Researcher: This site poses a mixed chemical problem: its strands expose hydrophobic side chains among arginines and lysines, so a binder has to cover greasy surface while accommodating charge. The target is a carboxypeptidase family protein from Pedobacter, possibly just one domain of it, and the binder is a nanobody, numbered sequentially along its chain.

The target sequence is MKKLSIQFLAAVGLMAGLFAFQSAKDGAIQGTVVPAEGASVVMAISGRDTVRAEINTGAFMLSKVKPGTYTVWFKGIAPYKDTSVEAVAVVEGSTTDVGAVKLLQ

The starting nanobody is QVQLVESGGGLVQAGDSLRLSCAASGRNIDDYFMGWFRQAPGKERERVASIIDWIDRTDYADSVKGRFTISRDNAKRTLYLQMNTLKPEDTAVYYCAAQDGNEWTYWGQGTQVTVSS

Folding the sequences together gives this model.
Amino acid sequence: MKKLSIQFLAAVGLMAGLFAFQSAKDGAIQGTVVPAEGASVVMAISGRDTVRAEINTGAFMLSKVKPGTYTVWFKGIAPYKDTSVEAVAVVEGSTTDVGAVKLLQ
Amino acid sequence: QVQLVESGGGLVQAGDSLRLSCAASGRNIDDYFMGWFRQAPGKERERVASIIDWIDRTDYADSVKGRFTISRDNAKRTLYLQMNTLKPEDTAVYYCAAQDGNEWTYWGQGTQVTVSS
């Protein structure tokens, strides 16, 4: 049996269709750290809701993040200190990109 | 990859204190978000306390605030729950857990705490 891809139904529908697969109640947060080796772990925190990921070669993805407003913490590797990005909004079906986070010494 | 082993449970009287310990091992264990959960008979498992020590953040269920204290000693790779002023309603199996991603993926076997009146 062949599985049909619904990738081409409409331009707006295509983007909406792709976002619909991503909008199963959760969002995501992504970004990078500078320098790439300066932090080991990222955590997004909103109230009692938390998501954790390891940082690989300076890149990270926090998946299955409940919608809300998060503080995103980065655990620094010496000589870099821990740092945060505040007020990171997460909405259903979207990936929030915090960009390149410059780590502090 | 993460292994968690609880100890310190037992039978105590109301008003007593107990300290639970959780020996933790695994790659990068110091970076994990960890917590204590409990499950009383006939009830759903609930998060009692959690800690992210490197940002000085702790969280407690309302029913234990002011009585329970979570702490972590990364040199010993041990998570603690100090339980003071114990009540019969604190009777439960207590679990140590660690979160990976958005899920509490790693669990200990549990330790029974029984508080008699």
């Amino acid at each position: 049996m062949k599985k049909l891809s619904i990738q081409f139904l409409a331009a707006v529908g295509l983007m909406a269709g792709l976002f619909a697969f991503q909008s199963a109640k959760d969002g995501a947060i992504q970004g990078t750290v500078v320098p790439a080796e300066g932090a080991s772990v990222v955590m997004a925190i909103s109230g009692r809701d938390t998501v954790r990921a390891e940082i690989n070669t300076g890149a990270f993805m926090l998946s299955k993040v409940k919608p809300g407003t998060y503080t995103v913490w980065f655990k620094g590797i010496a000589p870099y200190k821990d740092t945060s990005v505040e007020a990171v909004a997460v909405v259903e079906g979207s990936t929030t990109d915090v960009g390149a986070v410059k780590l502090l010494q | 990859q993460v292994q968690l082993v609880e100890s310190g449970g037992g039978l105590v009287q109301a008003g007593d204190s107990l300290r639970l310990s959780c020996a933790a091992s695994g790659r990068n264990i110091d970076d994990y978000f960890m917590g204590w959960f409990r499950q009383a008979p006939g009830k759903e498992r609930e998060r009692v306390a959690s800690i992210i020590d490197w940002i000085d953040r702790t969280d407690y269920a309302d029913s234990v605030k002011g009585r329970f204290t979570i702490s972590r000693d990364n040199a010993k790779r041990t998570l603690y729950l100090q339980m003071n002023t114990l009540k019969p309603e604190d009777t439960a199996v207590y679990y140590c857990a660690a979160q990976d991603g958005n899920e509490w993926t790693y669990w200990g076997q549990g330790t029974q705490v029984t508080v008699s009146s």

Modeller: The structures are computed, and every change in binding is a prediction rather than a measurement. Each variant is compared with its parent, the best design up to that point.

Researcher: The first variant combines F33N in CDR1 with N102S in CDR3. What happens?

Modeller: F33 lies against the target's M43 and T50, while N102 touches its V51 and K64 and hydrogen-bonds to the K64 backbone. The variant is a better predicted binder and becomes the parent. N33 still meets M43 and adds a hydrogen bond to T50. S102 keeps both neighbours but loses the hydrogen bond, and the binder's D31 loses its backbone bond to target R52. A polar partner may suit the T50 hydroxyl, though neither substitution can take the credit alone.

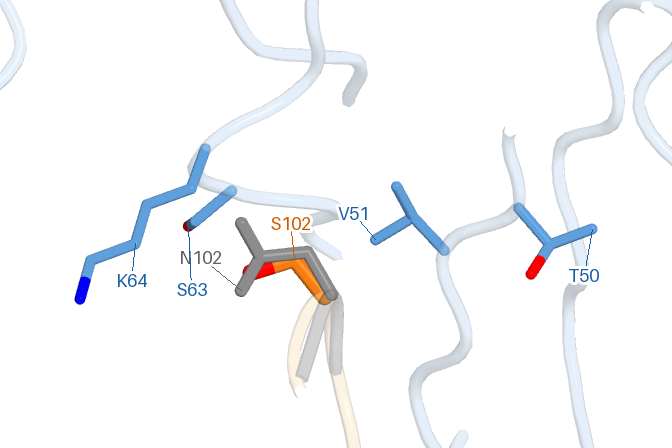
N102S is shown near target T50, V51, S63 and K64, with the old side chain gray, the new one orange and target residues blue. Only one of the repeated predictions is pictured each time, with dashes for its possible hydrogen bonds; the description keeps to bonds found in a majority of the models.

Researcher: What about D56G in CDR2?

Modeller: D56 has no lasting contact with the target. The substitution is predicted to weaken binding, so the parent stays. Glycine makes no contact either, but the binder's Y32 and D100 disengage from target R52 and its Q99 packs less against T50, while W54 gains target M43 and E103 pairs with target K64. A more flexible loop might shift the fit, but the link is indirect.

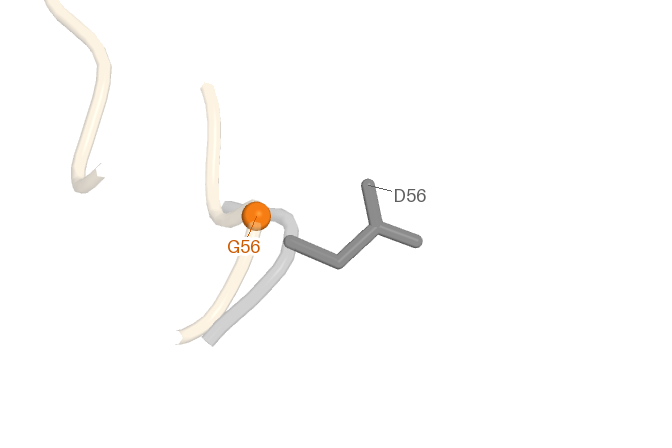
D56G is shown, with no target residue close enough to draw.

Researcher: And N28T in CDR1?

Modeller: N28 only grazes the target's E54. Threonine here is predicted to strengthen binding and is carried forward. It has no steady target contact, and the binder's Q99 loses its packing against T50, so the contacts do not explain the gain.

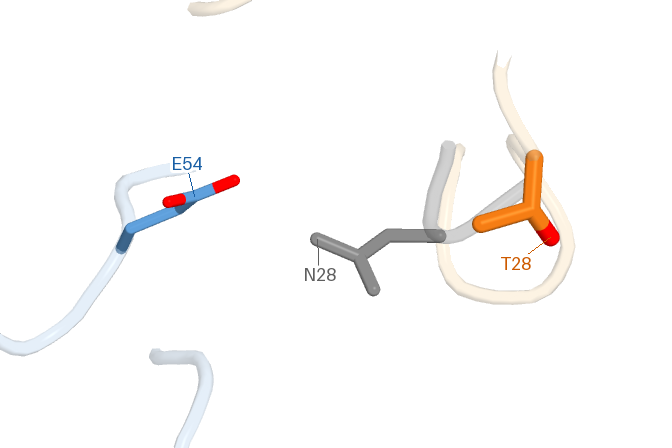
N28T is shown beside target E54.

Researcher: Suppose CDR2 takes R57I and D59T together.

Modeller: R57 rests on the target's I45 and hydrogen-bonds to its G47 backbone, and D59 forms a salt bridge with its R48. This is a far poorer predicted binder and is dropped. No reliable bound arrangement emerges. Isoleucine cannot donate that hydrogen bond and threonine has no charge to offer R48, so either loss could be responsible.

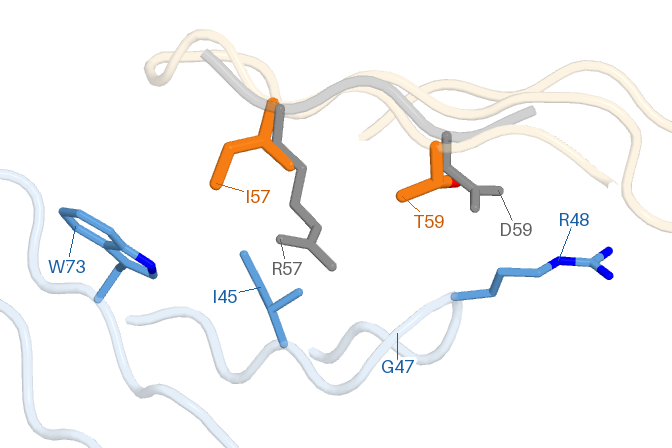
R57I and D59T are shown with target I45, G47, R48 and W73.

Researcher: How does W54Y, also in CDR2, fare?

Modeller: The binder's W54 sits against the target's W73, F74, K75 and D82. Tyrosine is predicted to destabilize the complex greatly and is not kept. The nanobody's placement becomes uncertain. The broad indole probably covers this patch in a way that a smaller ring with a hydroxyl cannot.

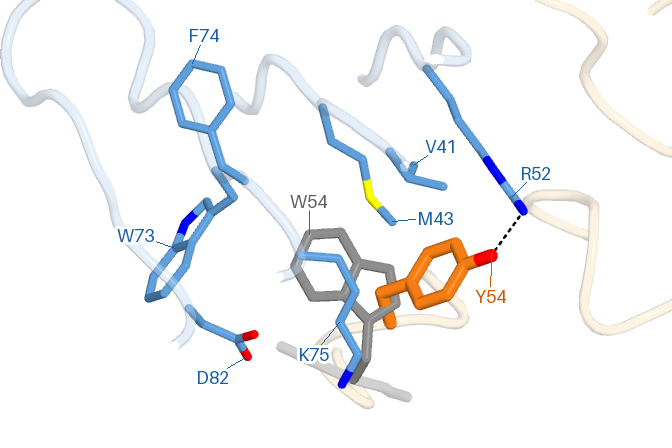
W54Y is shown among target V41, M43, R52, W73, F74, K75 and D82.

Researcher: What does Q99T do in CDR3?

Modeller: Q99 hydrogen-bonds to both the side chain and the backbone of the target's T50. The substitution is predicted to weaken binding sharply, and the parent stands. There is no trustworthy complex to inspect, but threonine, though polar, is probably too short to make the bonds that the glutamine amide does.

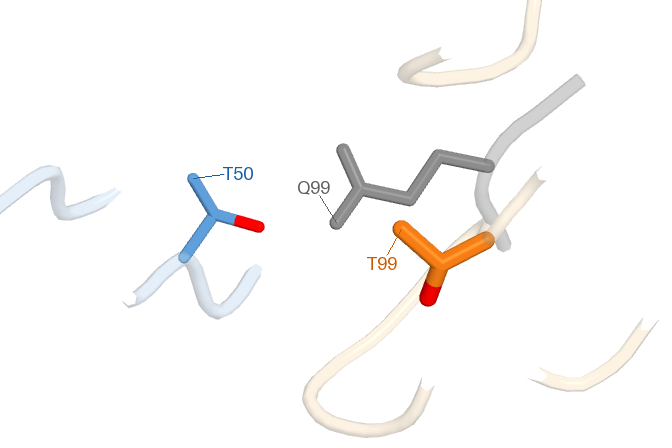
Q99T is shown next to target T50.

Researcher: Take N33P with W54F.

Modeller: N33 hydrogen-bonds to the target's T50, and W54 covers the patch from W73 to K75, along with D82. The pair gives a poorer predicted binder and is set aside. P33 touches M43 and R52 without bonding to T50, while F54 gains M43 and lets go of F74. Elsewhere the binder's D31 regains its backbone bond to R52 and its I55 reaches I45, but its R47 loses a backbone bond to R48. The new contacts apparently do not repay what is lost.

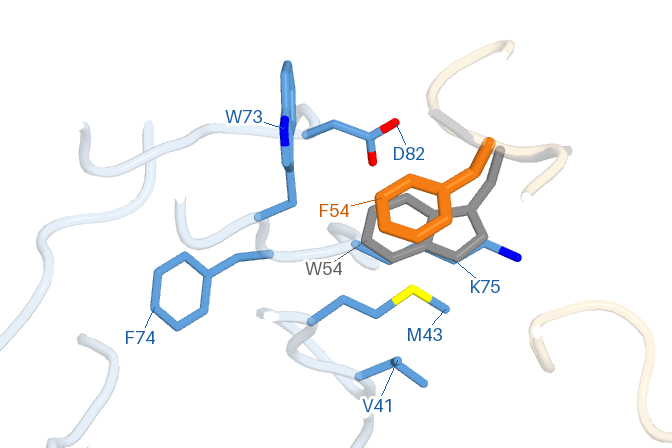
W54F is shown with target V41, M43, W73, F74, K75 and D82.

Researcher: And D31N in CDR1 with S102N, which restores the starting residue?

Modeller: In the parent, D31 lies against the target's V41 and K75 and forms a salt bridge with its R52, while S102 touches its V51. This variant is predicted to destabilize the complex and is not adopted. N31 keeps its neighbours but has a backbone hydrogen bond to R52 in place of the salt bridge. N102 recovers its contact and bond with K64, and the binder's Q99 settles against T50 again. Removing a negative charge beside basic residues is a plausible cost, but the two effects cannot be separated.

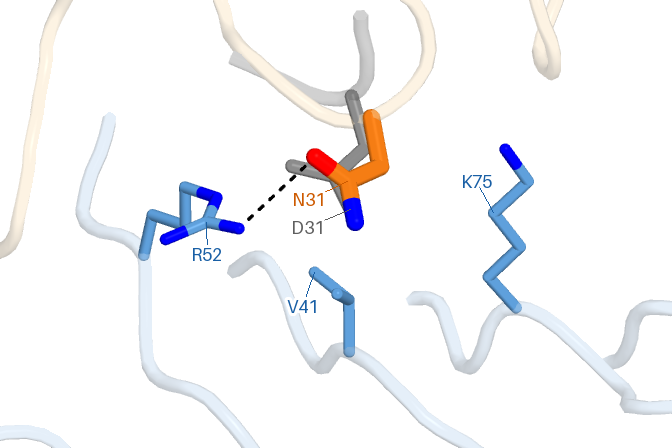
D31N is shown near target V41, R52 and K75.

Researcher: What about D59N by itself?

Modeller: D59 lies along the target's R48 and pairs with its charge. Asparagine makes a much poorer predicted binder, so aspartate stays. No dependable binding position is found. The two side chains are nearly the same size, which points to charge as the requirement, perhaps especially because the binder's framework R47 is also close to R48 and would repel it.

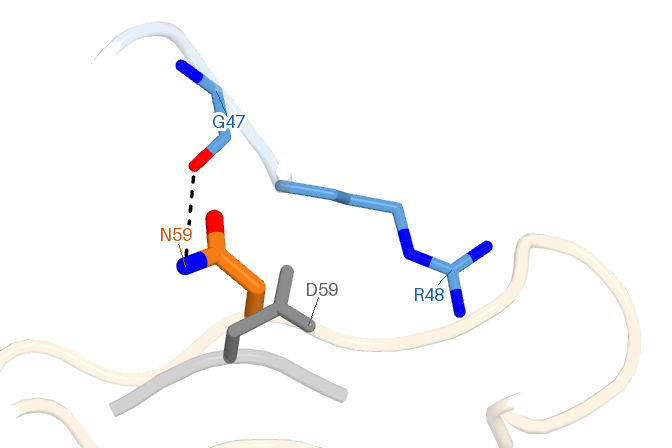
D59N is shown beside target G47 and R48.

Researcher: Now combine W54Y with D59Q.

Modeller: These replace the indole beside the target's W73 and the acid paired with its R48. The combination is predicted to weaken binding severely and is discarded. Again the docking is uncertain. W54Y has a large effect alone, so this says little about glutamine, although it too lacks the charge.

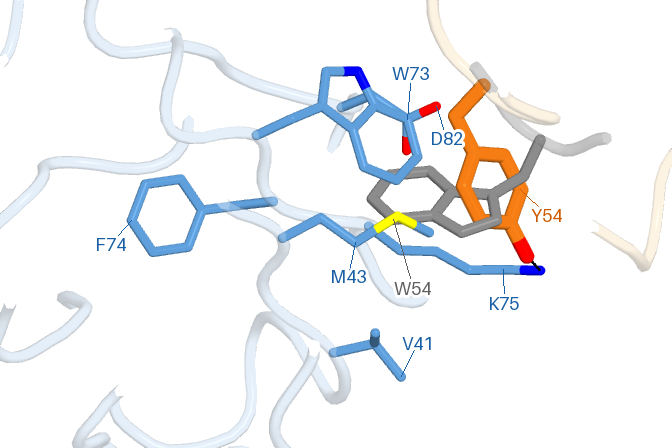
W54Y is shown with target V41, M43, W73, F74, K75 and D82.

Researcher: What does W54F do alone?

Modeller: W54 starts against the target's W73, F74, K75 and D82. Phenylalanine yields a far poorer predicted binder, leaving the parent in place. Yet F54 keeps those neighbours and adds V41 and M43, while the binder's R27 pairs with target E54 and its D31 bonds through the backbone to R52. The contacts do not explain so large a loss, although touching more residues need not mean fitting them closely. The milder result alongside N33P suggests that the effect depends on the surroundings.

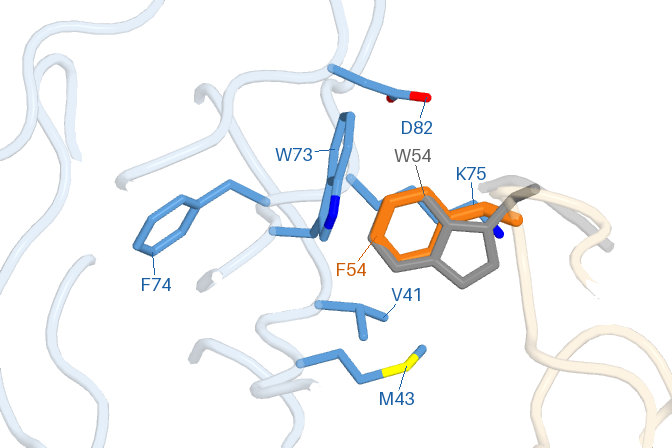
W54F is shown among target V41, M43, W73, F74, K75 and D82.

Researcher: How about N33E?

Modeller: N33 offers a hydrogen bond to the target's T50. Glutamate is predicted to stabilize the complex, and this variant becomes the parent. E33 keeps the bond and also lies against T50, so the longer side chain seems to provide polarity and packing together. Its charge may suit this basic face, though it forms no salt bridge.

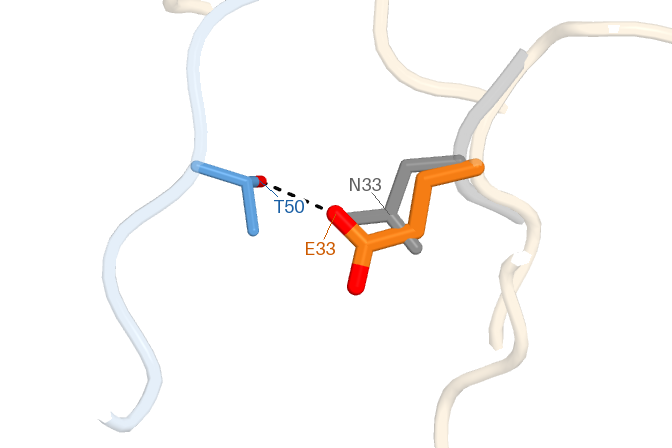
N33E is shown next to target T50.

Researcher: On that parent, what comes of D56G with R57K?

Modeller: D56 makes no steady contact, while R57 meets the target's I45 and bonds to its G47 backbone. Predicted binding is essentially unchanged, so neither substitution is kept. G56 stays clear of the target, K57 preserves the arginine's interactions, and the binder's D100 gains a salt bridge with R52, to no evident net benefit.

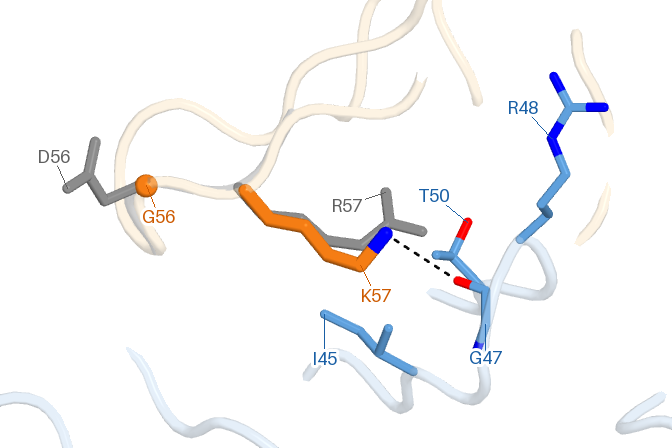
R57K and D56G are shown with target I45, G47, R48 and T50.

Researcher: And R57K alone?

Modeller: It replaces the same arginine beside the target's I45 and G47. The variant is about as good a predicted binder as the parent, which stays. Lysine maintains both interactions, suggesting that a long chain ending in a hydrogen-bond donor is enough here.

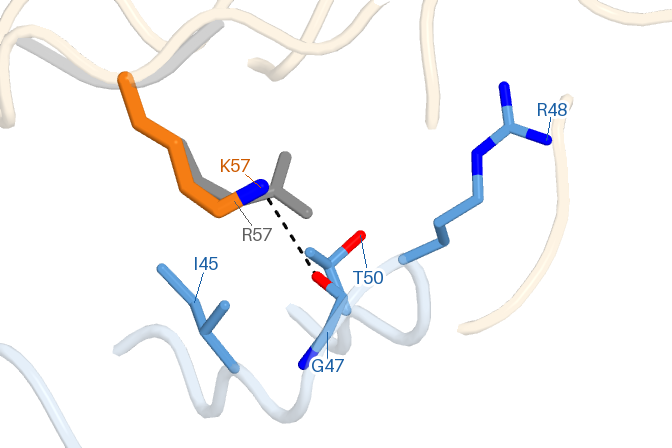
R57K is shown near target I45, G47, R48 and T50.

Researcher: What about D56G alone on this parent?

Modeller: D56 is still out of steady contact with the target. This time the substitution leaves predicted binding about the same, and it is not retained. G56 touches nothing on the target either. The parent has since acquired T28 and E33, so the earlier penalty may depend on that background.

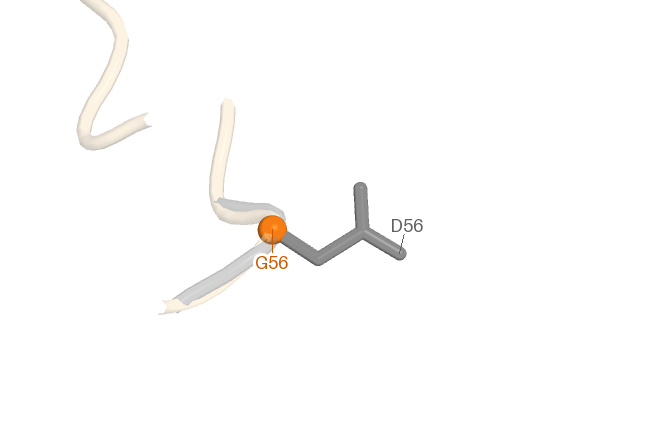
D56G is shown, with no target residue near enough to appear.

Researcher: Consider Y32N in CDR1 with W54Q.

Modeller: Y32 leans on the target's R52, and W54 spans its W73, F74, K75 and D82. Together the substitutions are predicted to weaken binding and are left behind. N32 still meets R52, but Q54 reaches only W73. The binder's R57 loses I45 and its Q99 loses a hydrogen bond to T50, although D100 pairs with R52. Reduced coverage at position 54 is a likely contributor, but Y32N may also matter.

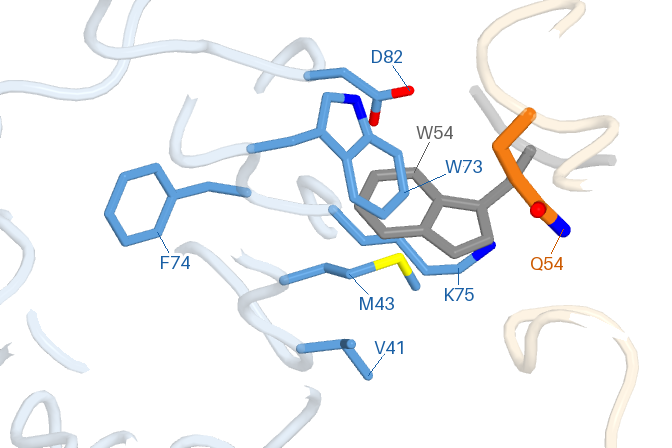
W54Q is shown with target V41, M43, W73, F74, K75 and D82.

Researcher: Which design is best overall?

Modeller: The one carrying N28T, F33E and N102S, a far better predicted binder than the start, with a confidently modelled interface.

Its sequence is QVQLVESGGGLVQAGDSLRLSCAASGRTIDDYEMGWFRQAPGKERERVASIIDWIDRTDYADSVKGRFTISRDNAKRTLYLQMNTLKPEDTAVYYCAAQDGSEWTYWGQGTQVTVSS

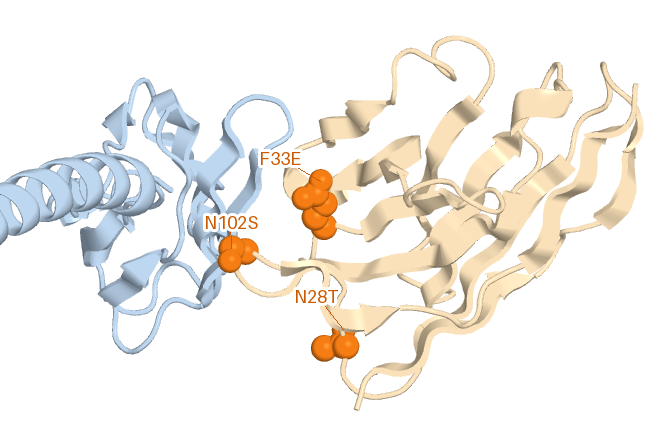
The whole final complex is shown with the target pale blue, the binder pale orange and the side chains that differ from the start as orange spheres.

Researcher: What does this target want from a binder?

Modeller: The predictions favor tryptophan at binder position 54 against the target's W73 to K75, aspartate at 59 opposite R48, and glutamine at 99 with glutamate at 33 to hydrogen-bond to T50. Position 57 takes arginine or lysine, reaching past I45 to the G47 backbone. Aspartate at 31 beside R52 looks worth keeping, though it is never changed alone. The binder's I52 and I55 cover hydrophobic surface and its G101 bonds backbone to backbone with R52, all untested. T28 is favored for unclear reasons, and S102 only as part of a pair. The changes to avoid are shrinking the side chain at 54, neutralizing 59 and shortening 99.